Mutating a nanobody against a Minwuia RidA family protein

We start with a 117-residue nanobody resting against a RidA family protein from Minwuia. Every structure and binding outcome here comes from prediction, and nothing has been measured.

The target sequence: MKPEMIVPDGQGWAPKHFHMAPATRAKGMIWMSGVVANQSEAGDGAMEAAIEQAFETIGQTLAAAGSDWDHVVDITSYHTDLDGQMKTFMAVKDRYLKGPDYPAWTAISITALAIPTGVVEIKVTAVEKDG

The starting nanobody: QVQLQESGGGLVQPGGSLRLSCAASGSTVSVNAVGWYRQAPGKQREPVAISLFADIIRYAEPVKGRFTISRDNAQNKVYLQMNSLKPEDTAVYYCWLADFSLLEESWGQGTQVTVSS

Folding the sequences together gives this model.
Amino acid sequence: MKPEMIVPDGQGWAPKHFHMAPATRAKGMIWMSGVVANQSEAGDGAMEAAIEQAFETIGQTLAAAGSDWDHVVDITSYHTDLDGQMKTFMAVKDRYLKGPDYPAWTAISITALAIPTGVVEIKVTAVEKDG
Amino acid sequence: QVQLQESGGGLVQPGGSLRLSCAASGSTVSVNAVGWYRQAPGKQREPVAISLFADIIRYAEPVKGRFTISRDNAQNKVYLQMNSLKPEDTAVYYCWLADFSLLEESWGQGTQVTVSS
Repeated sequence: MKPEMIVPDGQGWAPKHFHMAPATRAKGMIWMSGVVANQSEAGDGAMEAAIEQAFETIGQTLAAAGSDWDHVVDITSYHTDLDGQMKTFMAVKDRYLKGPDYPAWTAISITALAIPTGVVEIKVTAVEKDG
Repeated sequence: QVQLQESGGGLVQPGGSLRLSCAASGSTVSVNAVGWYRQAPGKQREPVAISLFADIIRYAEPVKGRFTISRDNAQNKVYLQMNSLKPEDTAVYYCWLADFSLLEESWGQGTQVTVSS
């Protein structure tokens, strides 16, 4: 009954210093900490690259937790500039969440993220592949 | 690729001071977690001073009040000011960074600090 903390290789700093799990798993469900698309550089395509990196990182954590993109049940995206970001965000999202069965999705605009160069933070809930 | 290079170590008498410096490339100090670890002979590497966010800092109990971590965002550097040094502070000191985009941590090669009479 006790939830399991999932810590992918190289992410031990999260529980150690931030007292947070990269993901938790309980009763066949997986809850991930939010992943920030951090655009520390300017330029054409920099936002798309930051968003793609966030999706790649999410995919790695899903795999470490025994899941994958086909088993995501819910995403929430927190946008610092929803109107300016949504076209690019949806284009990248479509590369990973391909259907025909899509997760629930909420997208909202926010004033700021904890990381000042973050463009969007993505919160994911999934189920185990064998569950 | 994130690279961290420490400097400023050396030999110092008890009660003395040293300032360690860490130059970072491939990652931006101002928007990531940074810090210092140390490893004494025969012991495990342990955190000394960790800056989670610019104004959220955690110090190991043995160094509180004596050590101060700081950032130079313009030069992309991290510092550790070490005052009132004791023989038990003798260790290799490692710069540390966790990149929030890559979700990866990186380490420098280390700089030796020796506190002895």

Numbering runs sequentially along each chain, without an antibody numbering scheme. The nanobody gathers around three helical residues of the target: Trp13, His17 and Phe18. Its framework and CDR2 surround His17, with hydrogen bonds from Tyr37 and Arg58. CDR3 covers Trp13, and all three CDRs meet Phe18.

Each trial alters the template, meaning the best design so far. Mutated residues always belong to the binder, and the residues they touch belong to the target.

Trial 1. We begin in CDR3 with F100I/E105K. Phe100 lies against the target's Trp13, Phe18 and Ile115, and Glu105 against Trp13. Owing to this pair, the complex is predicted to weaken sharply. No reliable binding pose emerges, so we cannot read new contacts. Isoleucine branches close to the backbone and may fit poorly, while lysine reverses a charge beside Trp13. Either could be responsible.

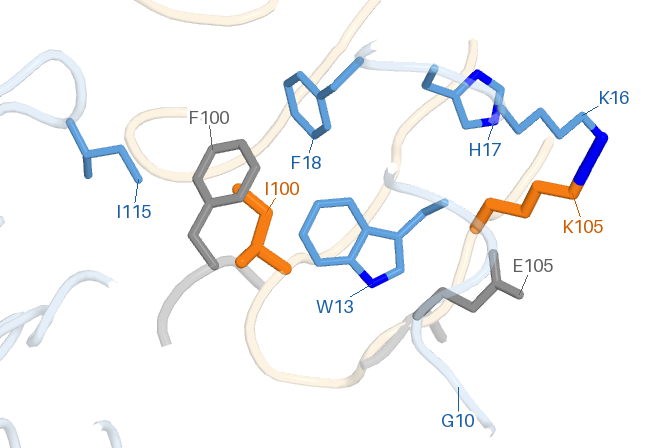
F100I/E105K near the target's Trp13, His17, Phe18 and Ile115, with old side chains in gray, new ones in orange and target residues in blue. Only one of the repeated predictions is pictured each time, with dashes for its possible hydrogen bonds; some don't hold up in repeat predictions, and the text doesn't count them.

Trial 2. Next is V31I/S101A. Val31 in CDR1 rests on the target's Pro116, while Ser101 in CDR3 only grazes Asn38, Gln53 and Thr57. With both applied, predicted binding is roughly maintained. Ile31 reaches Ile115 as well as Pro116, and Ala101 settles against Asn38. These positions seem to tolerate modest changes, but the added contact brings no clear gain, and we keep the template.

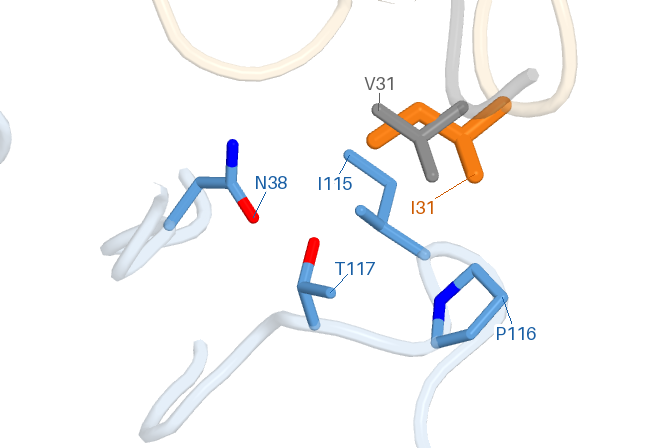
V31I beside the target's Asn38, Ile115, Pro116 and Thr117.

Trial 3. S101I/L102A enlarges the lightly engaged Ser101 and trims Leu102, which leans on the target's Gln53. The binder with these mutations is predicted to fall far short of the template. Its placement is uncertain. Isoleucine may crowd a spot that accommodates serine or alanine, or the shorter residue 102 may lose its hold on Gln53.

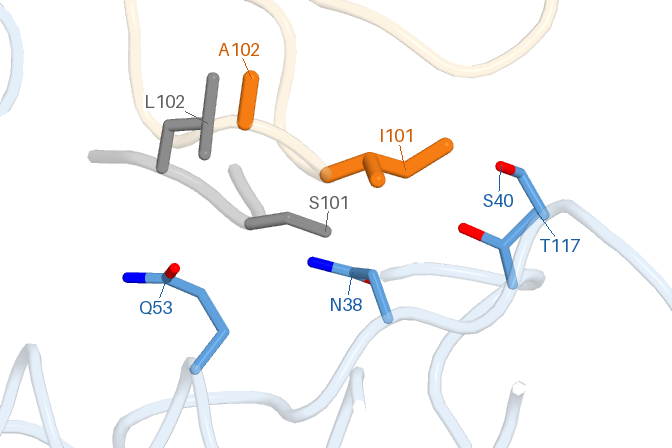
S101I/L102A with the target's Asn38, Ser40, Gln53 and Thr117.

Trial 4. Now take L52W/E105D. Leu52 in CDR2 touches both His17 and Phe18 of the target, and Glu105 touches Trp13. Swap these in and the model gives a much weaker binder, with no dependable pose. Tryptophan may be too bulky for leucine's place, and aspartate keeps the charge at 105 but shortens its reach.

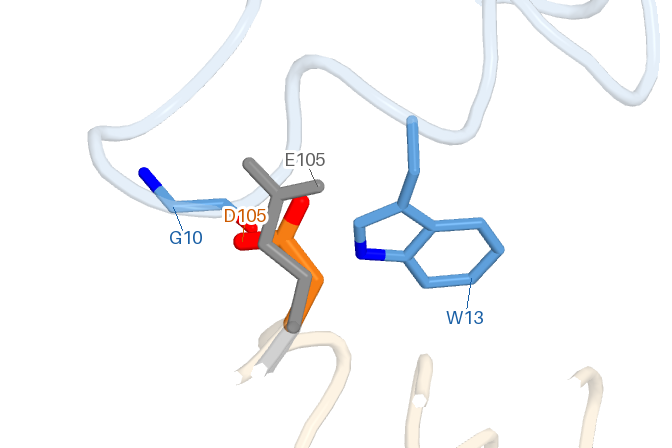
E105D near the target's Gly10 and Trp13.

Trial 5. F53Y/F100S/L102M changes Phe53 on the target's Phe18, Phe100 among Trp13, Phe18 and Ile115, and Leu102 on Gln53. Note the result: predicted binding goes down steeply. The interface cannot be placed with confidence. Serine is a natural suspect, since it puts a small polar group among three hydrophobic partners, but the other two mutations may contribute.

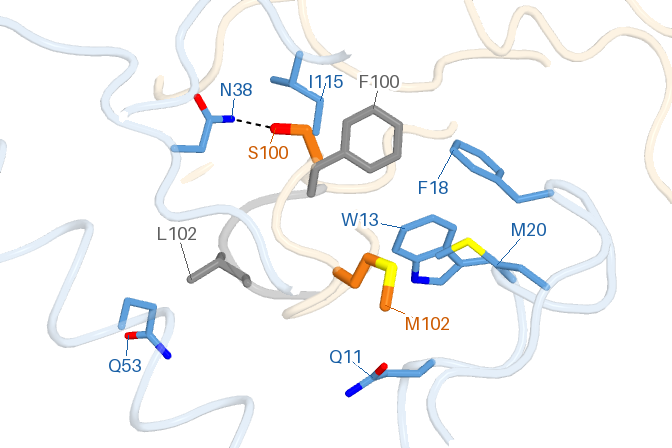
F100S/L102M amid the target's Trp13, Phe18, Gln53 and Ile115.

Trial 6. In A33L/L103T, Ala33 of CDR1 starts against the target's Phe18, and Leu103 of CDR3 against Gln11, Trp13 and Thr57. Owing to these mutations, the modelled complex weakens greatly and has no trustworthy arrangement. Leucine may need more room than Phe18 leaves, while threonine may be too short and polar to span the three partners of position 103.

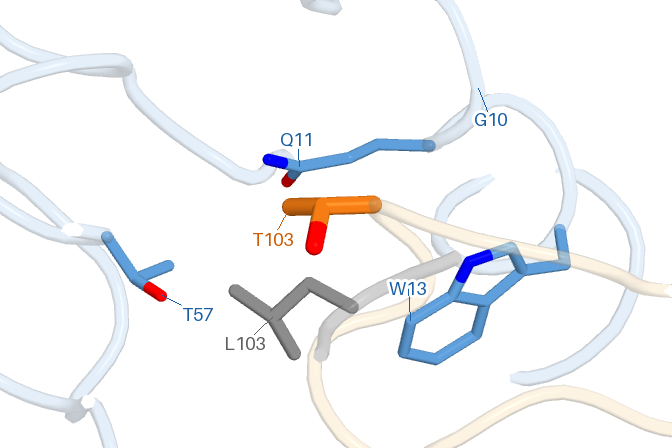
L103T, laid onto the template's pose, near the target's Gln11, Trp13 and Thr57.

Trial 7. A33P/A98S/F100M alters Ala33 on the target's Phe18, Ala98 on Trp13, and Phe100, which touches both and Ile115. With all three applied, binding is expected to be greatly reduced. The pose is again unresolved. Proline constrains the backbone, serine adds polarity beside an aromatic ring, and methionine is more flexible than phenylalanine, so we have several possible causes.

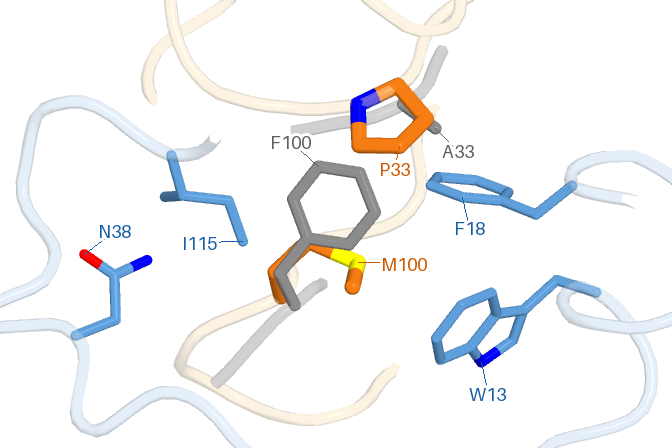
F100M/A33P with the target's Trp13, Phe18, Asn38 and Ile115.

Trial 8. Consider I50H/A98N/S101T. Ile50 in CDR2 presses on the target's His17, Ala98 meets Trp13, and Ser101 makes only glancing contact. The binder with this set badly underperforms the template in prediction, and its contacts cannot be assigned. Two nonpolar side chains become polar against target rings, which may be costly without hydrogen bonds to compensate.

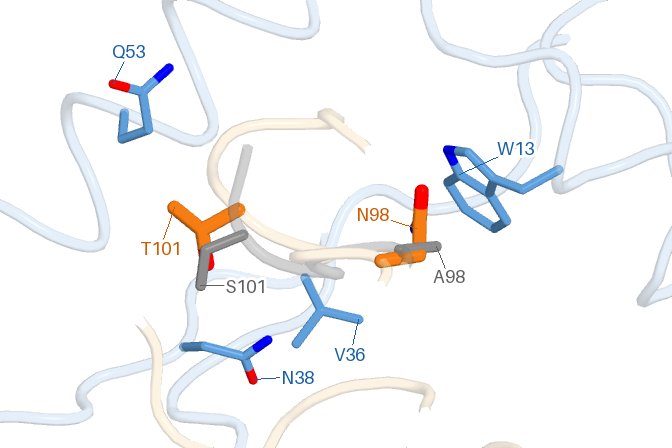
S101T/A98N near the target's Trp13, Val36, Asn38 and Gln53.

Trial 9. T28V/I50V/L103I changes Thr28, which just brushes the target's Ser40, along with Ile50 on His17 and Leu103 on Gln11, Trp13 and Thr57. Swap them in and we get a weaker predicted binder, though the drop is smaller than in the preceding trial. No firm pose results. Valine removes a carbon at 50 and isoleucine moves a branch at 103, hinting that shape matters as well as hydrophobicity.

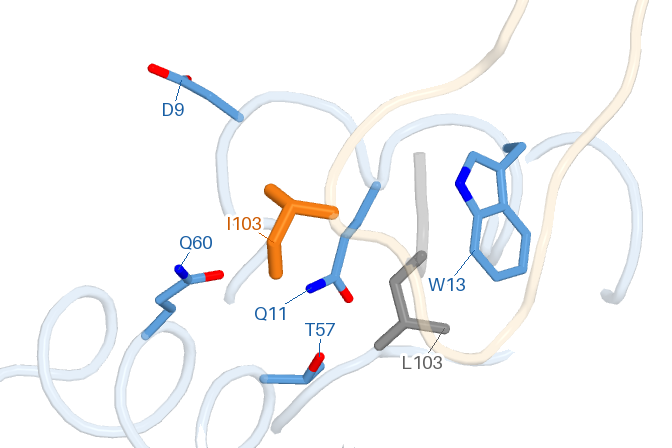
L103I among the target's Gln11, Trp13, Thr57 and Gln60.

Trial 10. A98D/L103F replaces two residues that touch the target's Trp13, with Leu103 also meeting Gln11 and Thr57. Here computed binding goes down heavily, leaving no convincing pose. Aspartate may bury a charge against the tryptophan ring, and phenylalanine may overfill the space leucine occupies.

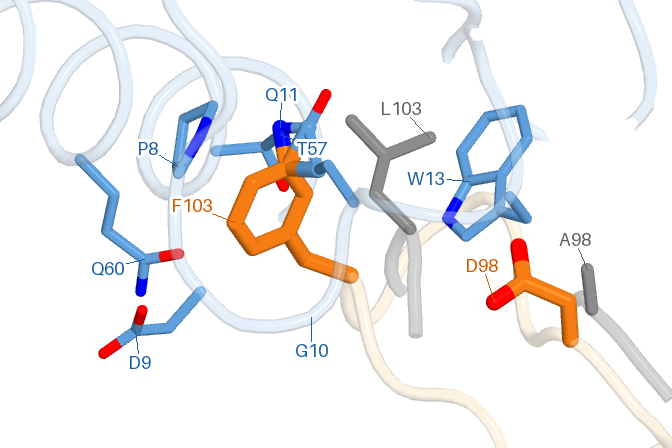
A98D/L103F near the target's Gln11, Trp13, Thr57 and Gln60.

Trial 11. V31E/L52P/L103I involves Val31 on the target's Pro116, Leu52 on His17 and Phe18, and Leu103 at the Trp13 patch. Owing to the combination, the complex is expected to weaken severely. We cannot say where the new side chains sit. Proline could distort CDR2 and give up leucine's reach, though the new charge at 31 and the reshaped residue 103 are also candidates.

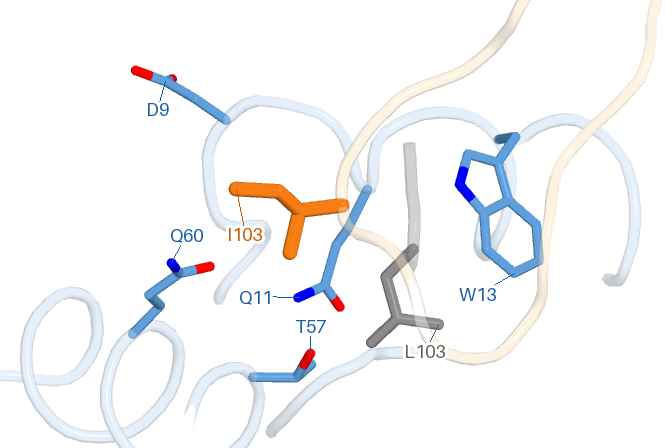
L103I with the target's Asp9, Gln11, Trp13 and Thr57.

Trial 12. I50V/L52M/L103I changes two neighbors of the target's His17, Ile50 and Leu52, together with Leu103 beside Trp13. With these applied, predicted binding is strongly reduced, and the pose is unreliable. This differs from trial 9 only in carrying L52M instead of T28V. The larger drop suggests that methionine replaces Leu52 poorly, although valine at 28 might have softened the earlier loss.

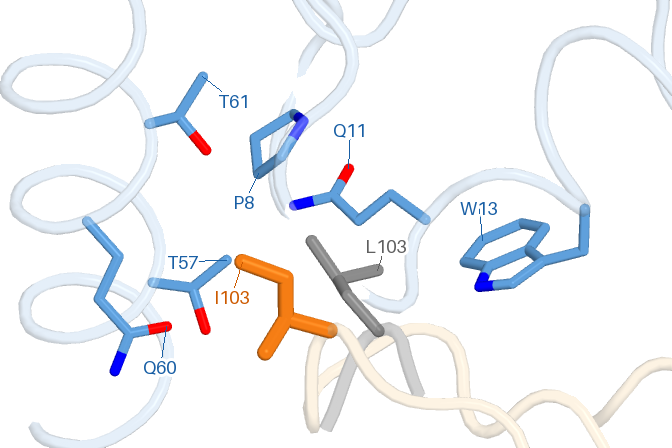
L103I near the target's Pro8, Gln11, Trp13, Thr57 and Thr61.

Trial 13. A33V/L52F/W96Y alters Ala33 on the target's Phe18, Leu52 on His17 and Phe18, and Trp96 of CDR3, which bridges Trp13 and His17. The binder with these mutations is predicted to trail the template by a wide margin, without a credible pose. Two larger side chains may crowd Phe18, while tyrosine offers a smaller bridging surface. The starting design is still our template.

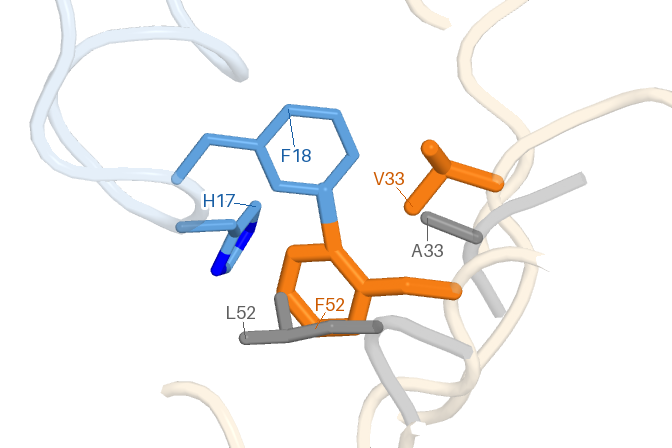
L52F/A33V beside the target's His17 and Phe18.

Trial 14. We turn to V31T/E104K. Val31 contacts the target's Pro116, and Glu104 in CDR3 skims Gly10 and Trp13. Swap in this pair and the design ends up a stronger predicted binder. Thr31 now lies against Ser40 and Thr117, polar neighbors that may suit its hydroxyl. Lys104 still makes only light contact, now including Gln60, so any benefit from its charge is not evident in the contacts. We cannot divide the credit, and both mutations enter the template.

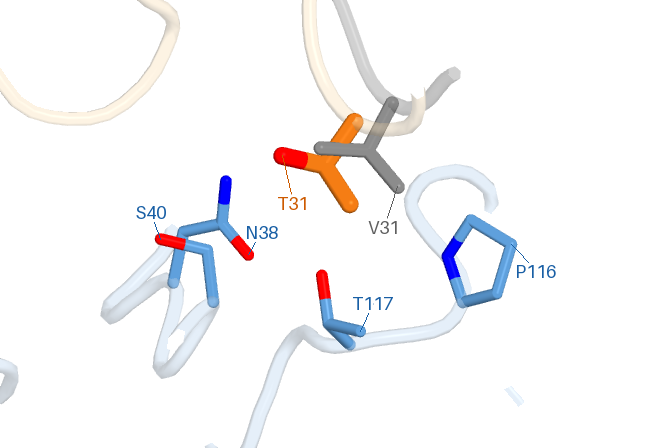
V31T with the target's Asn38, Ser40, Pro116 and Thr117.

Trial 15. D55N/I56V changes Asp55 and Ile56 in CDR2, neither of which touches the target consistently. On this pair, predicted binding stays about where it was. The replacements also make no lasting contact, which probably explains the indifference. Neither is carried forward from this trial.

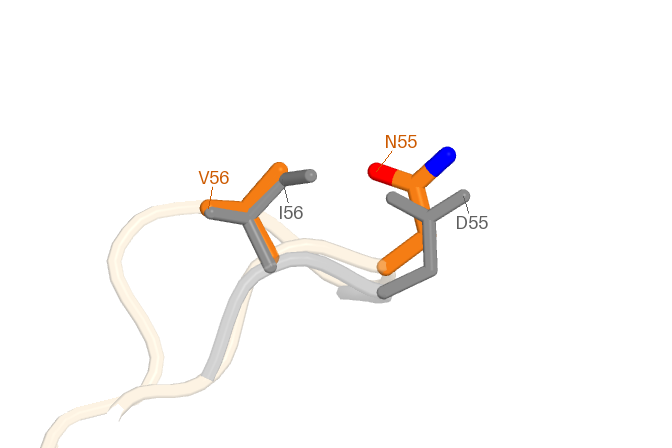
D55N/I56V, with no target residue close enough to be drawn.

Trial 16. I50F/K104Y puts aromatic rings in place of Ile50, on the target's His17, and Lys104, which grazes Gly10, Trp13 and Gln60. Owing to these mutations, the computed complex weakens. Phe50 still meets His17, and Tyr104 rests on Gly10. Elsewhere, the binder's Pro47 loses contact with His17, and its Arg58 loses a hydrogen bond to His19. The larger ring at 50 may displace its neighbors, though losing the lysine could also matter. The template stays.

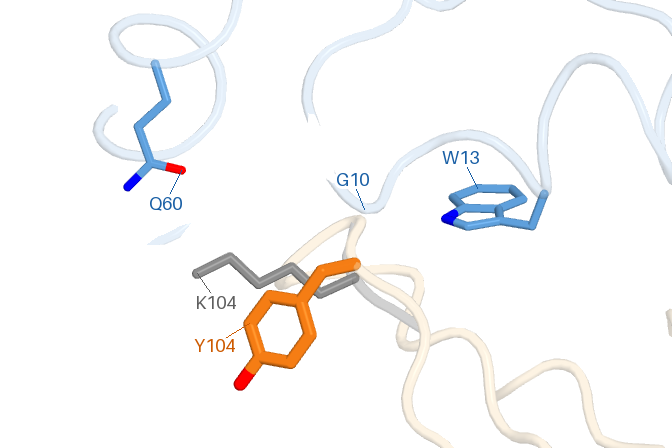
K104Y near the target's Gly10, Trp13 and Gln60.

Trial 17. A54E/D55N/F100L changes Ala54 and Asp55, both without stable target contacts, and Phe100, set among Trp13, Phe18 and Ile115. With these applied, predicted binding is enhanced, and all three join the template. Leu100 keeps the same three partners, while Glu54 and Asn55 remain unengaged. Leucine may fit this hydrophobic patch more comfortably than phenylalanine or the replacements tried earlier, but none was tested alone. The binder also loses Thr31's contact with Thr117, Arg58's hydrogen bond to His19 and Ser101's backbone hydrogen bond to Thr57, so the contacts do not readily explain the gain.

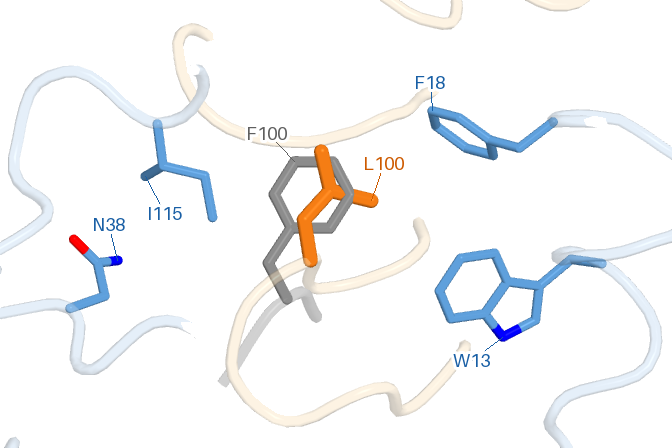
F100L among the target's Trp13, Phe18, Asn38 and Ile115.

That design is the best overall. It carries V31T/A54E/D55N/F100L/E104K and is predicted to bind far better than the start, with a confidently modelled interface in which Thr31 rests on the target's Pro116.

The final nanobody: QVQLQESGGGLVQPGGSLRLSCAASGSTVSTNAVGWYRQAPGKQREPVAISLFENIIRYAEPVKGRFTISRDNAQNKVYLQMNSLKPEDTAVYYCWLADLSLLKESWGQGTQVTVSS

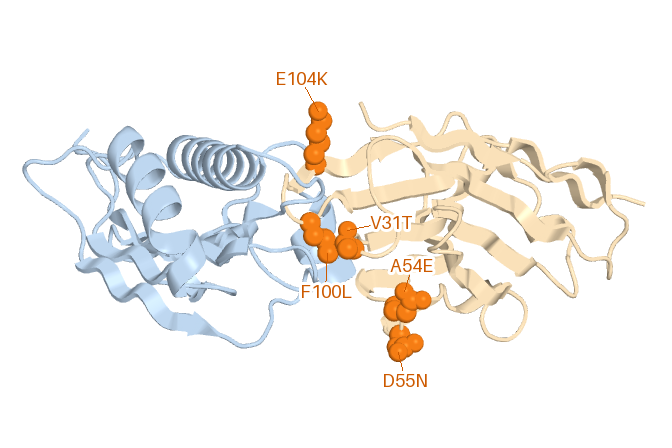
The whole final complex, with the target in pale blue, the binder in pale orange and side chains that differ from the start as orange spheres.

So what does this target want? The predictions favor a close, largely nonpolar fit around its Trp13, His17 and Phe18. For Trp13, the binder supplies a large ring at Trp96, a small Ala98, Leu103 and the long side chain of Glu105. For His17, it supplies Pro47, Ile50 and Leu52, with Tyr37 hydrogen bonding to that residue and Arg58 to its backbone. For Phe18, it supplies a small Ala33, Leu52, an aromatic Phe53 and a hydrophobic residue at 100, leucine in the best design. The binder's Leu102 extends the interface to the target's Gln53.

There appears to be more freedom at binder positions 31, 54 to 56 and 104, with Thr31 and Lys104 favored as a pair, and position 101 accepts serine or alanine. Because the mutations always came in groups, the cautions are inferences. The predictions argue against added bulk at 33, 50 and 52, polar or charged groups at 98, serine at 100, and even conservative replacements of Ile50, Leu52 and Leu103.